The starting design was a 75-residue, three-helix minibinder that rested its first helix, third helix and tail against a reduced coenzyme F420:NADP oxidoreductase from Chloroflexota.

Target sequence: MTVIALIGTGRMATGLGTGWARAGHQIVFGSRTPAEKQHLTADLPGARVTDYAGALEDATVVVITLPYREVAPFCRSHAAMLRERLVIDISNPFDNLPDNRIAGAEITRDAIGPGARVVAAFKTNFSTTLLTPFNADGIQRDVFYAGDDEADKRIVAGLIADLGFRPVDCGGLHNARILDGMVPLIIELDNRYGGAWQTTWKLLP

Starting binder: STEAERQAEAEFLLRVARENVGIVEASGDKDEELQSHAAEAKRLLKAAEAGDNSEEVLAQSDSIIFKIGIEFLQH

Helix 1 lay along target N191, R192 and W197, while helix 3 covered a largely nonpolar surface including target F94, F126 and I187. Binder D29, D31 and E71 formed salt bridges with target R11. However plausible, the structures and binding effects described here were computed, not measured.

Round 1 replaced R with Y at position 15 and L with Q at position 73, and the variant was predicted to bind far worse. Binder R15 had only grazed the target, whereas L73 had nestled against target T124, N125, F126 and I187. No reliable pose emerged. A polar amide may suit that site poorly, although the replacements were not separated.

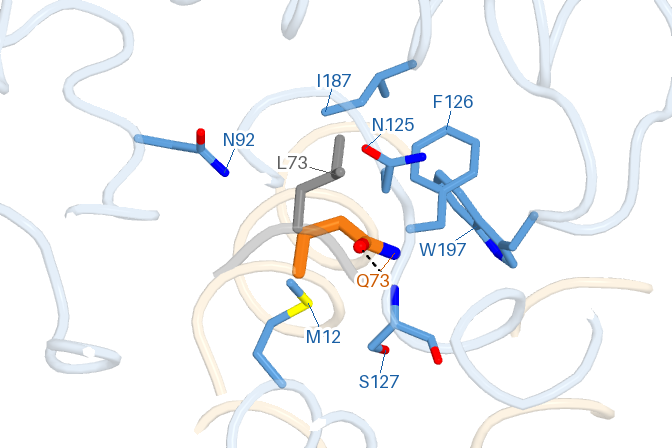
L to Q at position 73 (old side chain gray, new orange), with target residues including F126 and I187 in blue. In every panel, a dashed line is a polar contact in that particular model; the text counts only contacts that most of the models share.

In round 2, G to W at position 69 was predicted to be severely damaging. The glycine had lightly touched target F126, I187 and W197. The variant could not be placed with confidence, perhaps because an indole did not fit where helix 3 approached so closely.

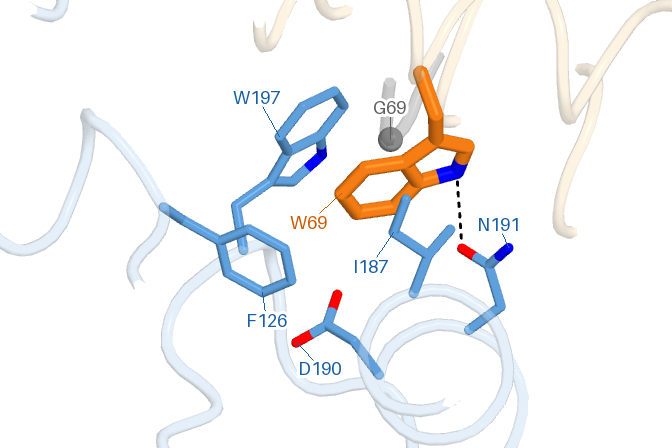
G to W at position 69, near target F126, I187 and W197.

Round 3, L to W at position 73, was computed to be unfavorable. Leucine's packing against target F126 and I187 gave way to an uncertain pose, suggesting that size and shape mattered here as well as hydrophobicity.

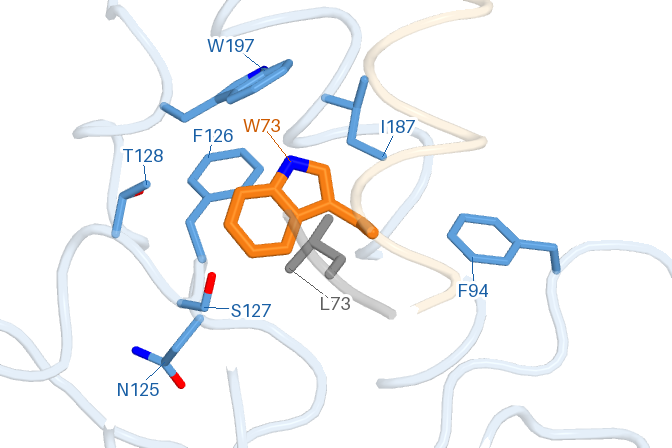
L to W at position 73, near target N125, F126 and I187.

Round 4 combined I to Y at position 23 with H to I at position 75 and was predicted to be deleterious. Binder I23 had rested on target W197, and H75 on target P67. Without a dependable model of the complex, neither replacement could be singled out.

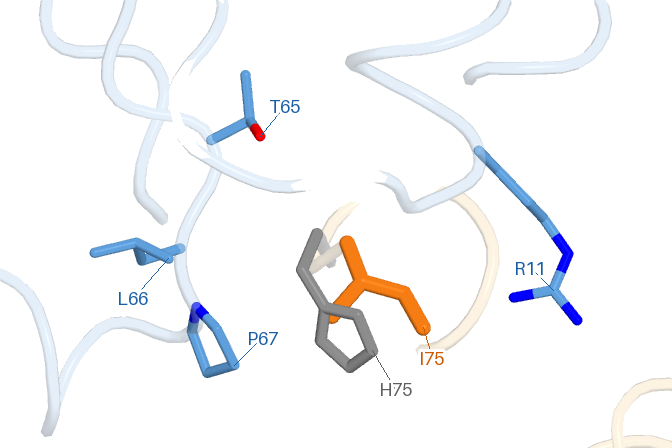
H to I at position 75, beside target R11 and P67.

In round 5, I to L at both positions 23 and 70 was predicted to be advantageous. Binder L23 reached target A196 as well as W197, and position 70 shifted its packing from target F94 to I187, although binder L73 lost a backbone hydrogen bond to target N92. Leucine branches farther from the backbone and favors helices, which may have helped at either site. Both replacements were carried forward.

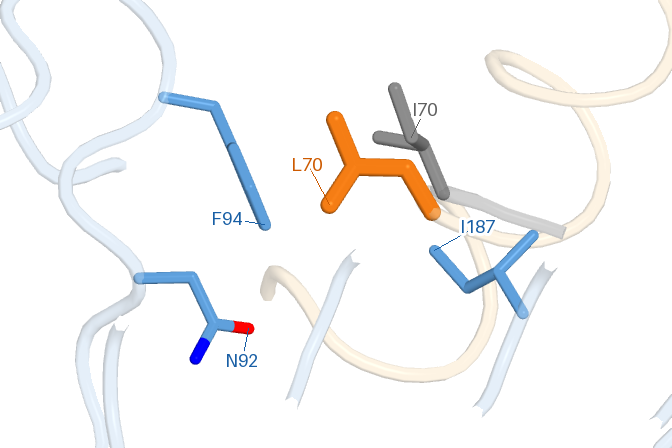
I to L at position 70, with target N92, F94 and I187.

Round 6 introduced I to R at position 65, and the design was predicted to bind better. Isoleucine had only brushed target N191, whereas arginine hydrogen-bonded to it and formed a salt bridge with target E188. A long, positive side chain apparently suited this polar patch, and R65 joined the best design so far.

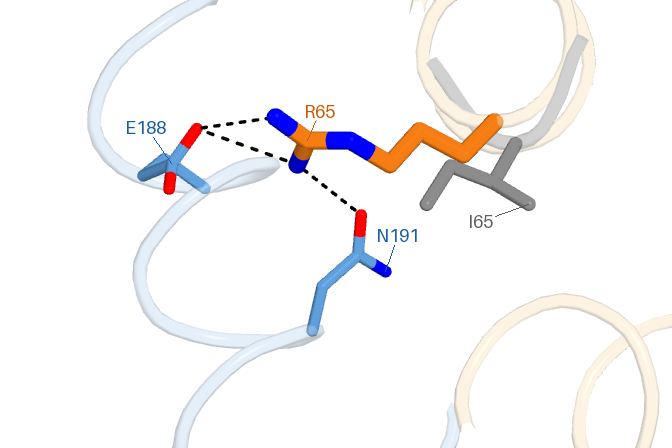
I to R at position 65, with target E188 and N191.

Round 7, R to L at position 15 with F to R at position 66, was predicted to be neutral. Binder L15 made no lasting target contact. R66 stayed against target F94 but traded packing on P184 and I187 for a salt bridge to target D95, possibly an even exchange. Neither replacement was kept.

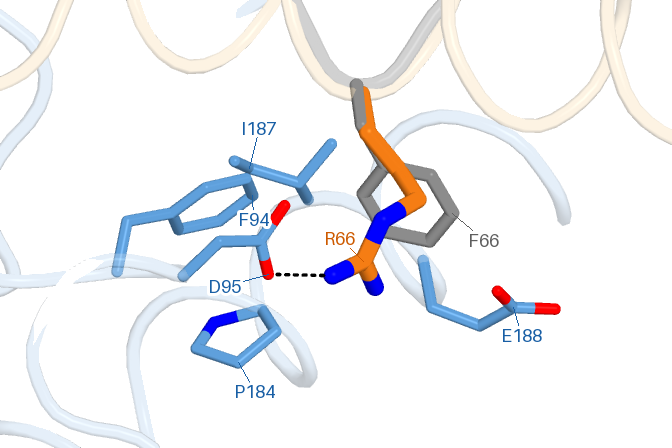
F to R at position 66, among target F94, D95, P184 and I187.

In round 8, L to K at position 23 and Q to L at position 74 were together computed to be unfavorable. Binder K23 retained target W197 but lost A196. L74 packed against target N92, giving up glutamine's faint contacts with target M12, T65 and L66. Placing a charge on the nonpolar patch at position 23 was one possible cost.

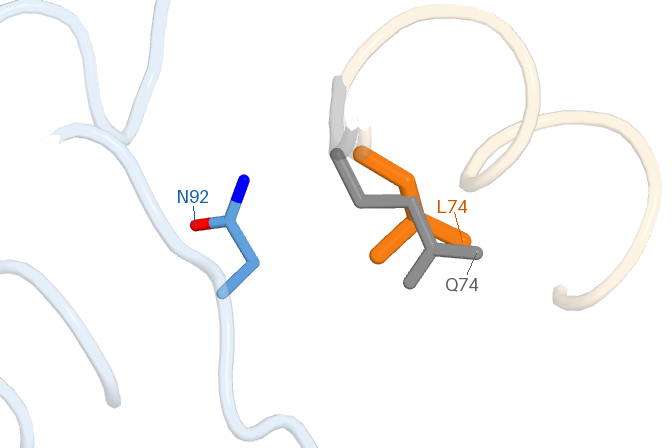
Q to L at position 74, beside target N92.

Round 9 paired N to H at position 20 with R to V at position 65, a combination predicted to be strongly deleterious. Binder H20 stayed on target W197 and gained a hydrogen bond to N191, but V65 lost arginine's bonds to target E188 and N191. That loss plausibly outweighed the gain.

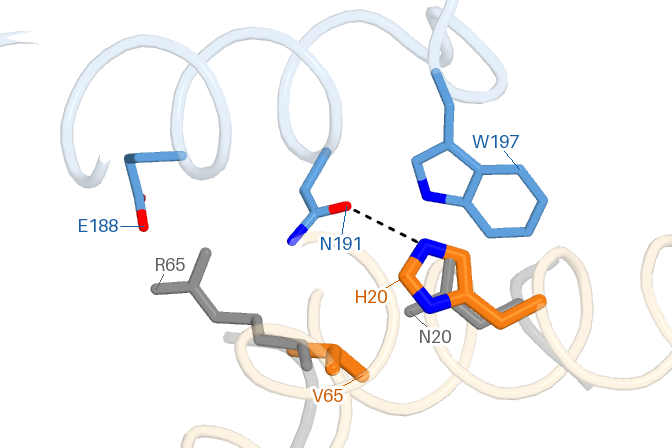
N to H at position 20 and R to V at position 65, with target E188, N191 and W197.

With N to V at position 20 alone, the round 10 variant was predicted to bind much worse. Asparagine had leaned on target W197, and valine yielded no convincing pose. That contact alone did not explain so large an effect.

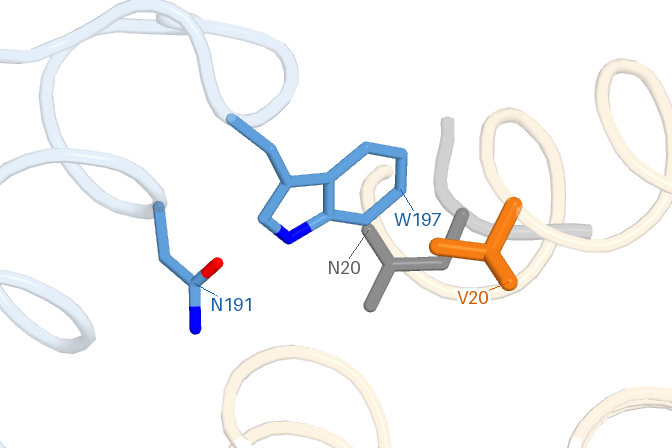
N to V at position 20, near target N191 and W197.

Round 11, R to V at position 65 with E to Q at position 71, was computed to be highly unfavorable. The salt bridges from these positions to target E188 and R11 disappeared, although Q71 still hydrogen-bonded to R11. Binder L34 also left target R11, and binder D62 sat close to target E188, suggesting that arginine had eased repulsion between the two acids.

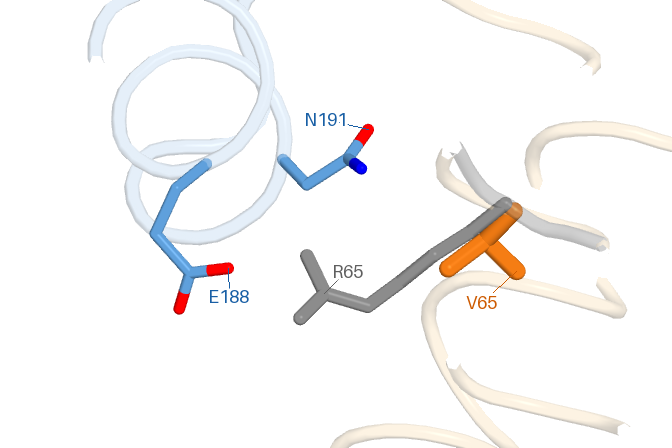
R to V at position 65, with target E188 and N191.

In round 12, L to I at position 34 with F to Y at position 66 was predicted to be very damaging. Binder L34 had contacted target R11, and F66 had covered target F94, P184 and I187. The new pose was uncertain; a buried hydroxyl or altered branching in helix 2 could have been responsible.

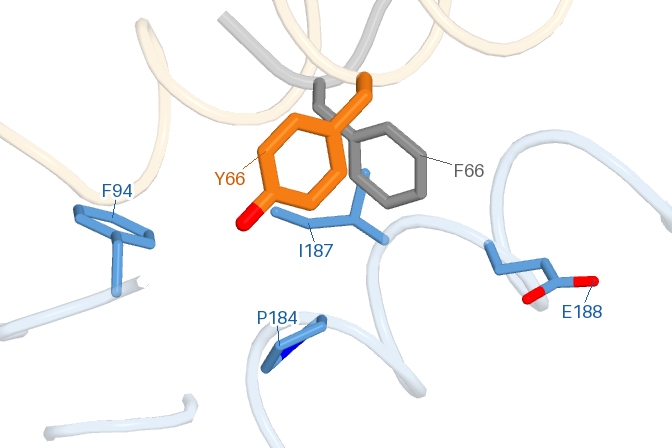
F to Y at position 66, among target F94, P184 and I187.

Round 13 brought E to D at position 71 and H to Y at position 75, which together were predicted to be beneficial. Binder D71 lost the salt bridge to target R11 but kept the backbone hydrogen bond. Y75 lost a backbone bond to target M12 while spreading across target L66 as well as P67. The broader packing may have compensated, and both replacements entered the best design so far.

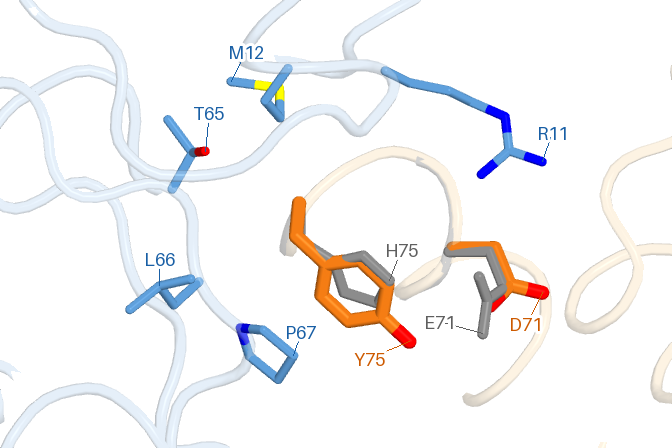
E to D at position 71 and H to Y at position 75, with target R11, L66 and P67.

After R to N at position 65 in round 14, the design was predicted to bind far worse. Asparagine scarcely reached target N191 and offered E188 no charge partner. Binder V24 and F72 also lost contact with target W197 and F126, respectively. Polarity without arginine's length and charge seemed insufficient.

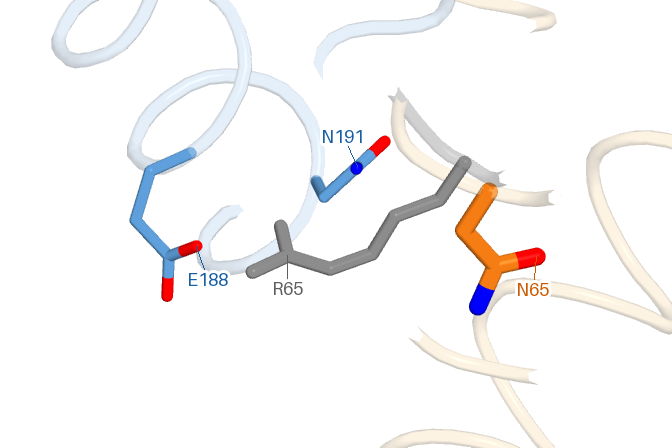
R to N at position 65, with target E188 and N191.

Round 15 joined G to Y at position 69 with F to L at position 72 and was computed to be strongly unfavorable. Binder F72 had lain against target R11, F126, T128 and W197, and the variant found no trustworthy placement. Crowding at position 69 would agree with round 2, though losing the phenyl ring may also have mattered.

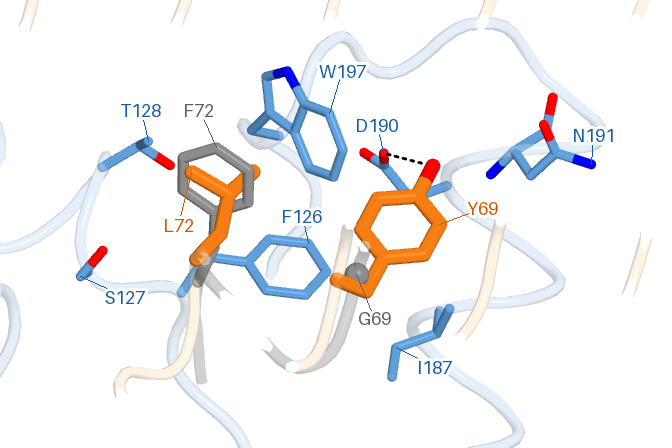
G to Y at position 69 and F to L at position 72, near target F126, I187 and W197.

In round 16, L to F at position 23 was predicted to be tolerated, without gain. The ring contacted target A196 and W197 as leucine had, while binder V24, F72 and Y75 each lost some packing. Extra bulk appeared to add nothing, and leucine stayed.

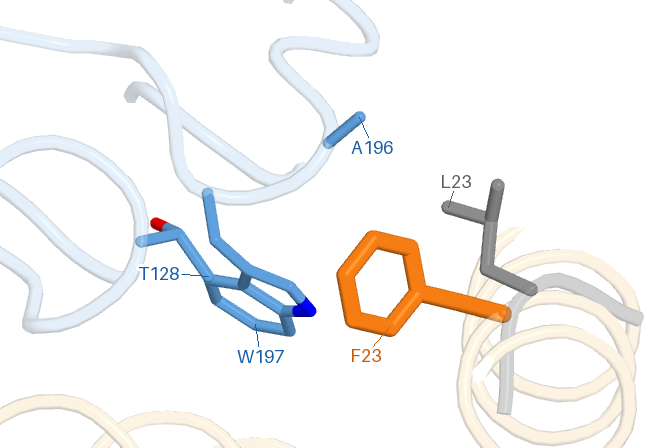
L to F at position 23, beside target A196 and W197.

Round 17, Y to E at position 75, was predicted to be neutral. Glutamate exchanged tyrosine's packing and backbone hydrogen bond for a salt bridge with target R11, and binder Q74 settled against target N92. These effects seemingly balanced, and tyrosine was retained.

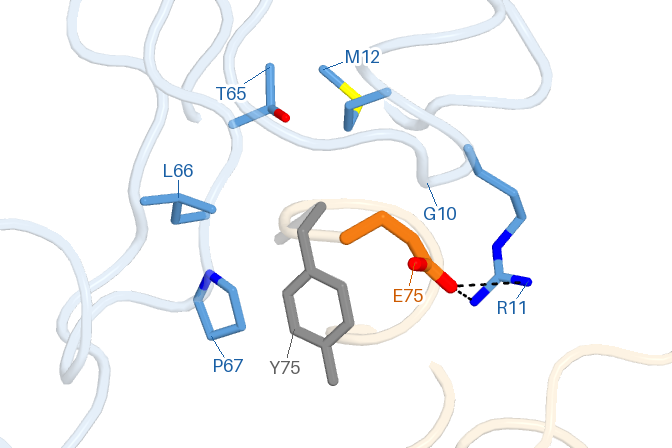
Y to E at position 75, with target R11, L66 and P67.

In round 18, L to Q at position 73 with Y to M at position 75 was predicted to be severely deleterious. Binder Q73 lost target T124, N125 and I187, despite gaining V183 and a backbone bond to N92. M75 left target L66 and P67, and binder D31 parted from target R11. As in round 1, glutamine was a likely but unisolated cause.

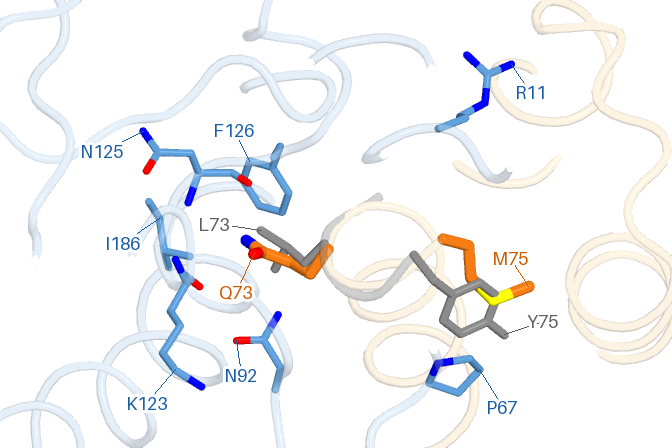
L to Q at position 73 and Y to M at position 75, with target R11, P67, N92 and F126.

The best design overall came from round 13. It carried L23, R65, L70, D71 and Y75 and was predicted to bind far better than the starting design.

Its sequence: STEAERQAEAEFLLRVARENVGLVEASGDKDEELQSHAAEAKRLLKAAEAGDNSEEVLAQSDSIRFKIGLDFLQY

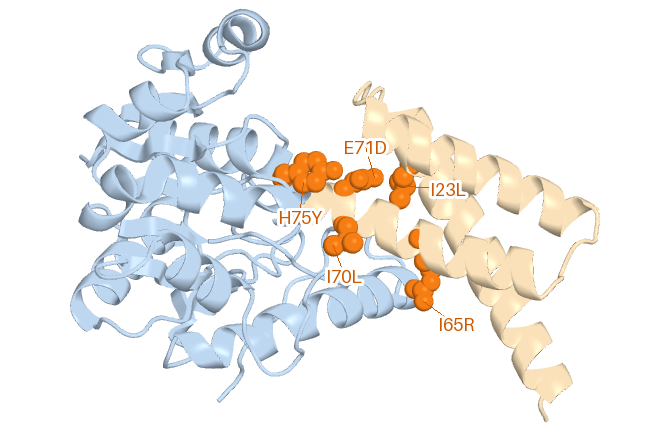
The final complex, with the target pale blue, the binder pale orange and side chains differing from the start as orange spheres.

Against this target, the predictions favored a nonpolar face on helix 3, with binder F66, L70, F72 and L73 covering target F94, F126 and I187, and glycine at position 69, where room appeared scarce. Beside that face, they favored a long, positive side chain at position 65 to reach target E188 and N191. Around target W197, they favored keeping binder N20 and a hydrophobic residue such as leucine at position 23. Acidic binder D29 and D31 flanked target R11, and position 75 could offer either an aromatic ring to target L66 and P67 or a negative charge to R11.

Single replacements argued against tryptophan at position 69 or 73, valine at 20 and asparagine at 65. Glutamine at 73, valine at 65 and tyrosine at 66 or 69 were also disfavored in the predictions, but only in combination with other replacements.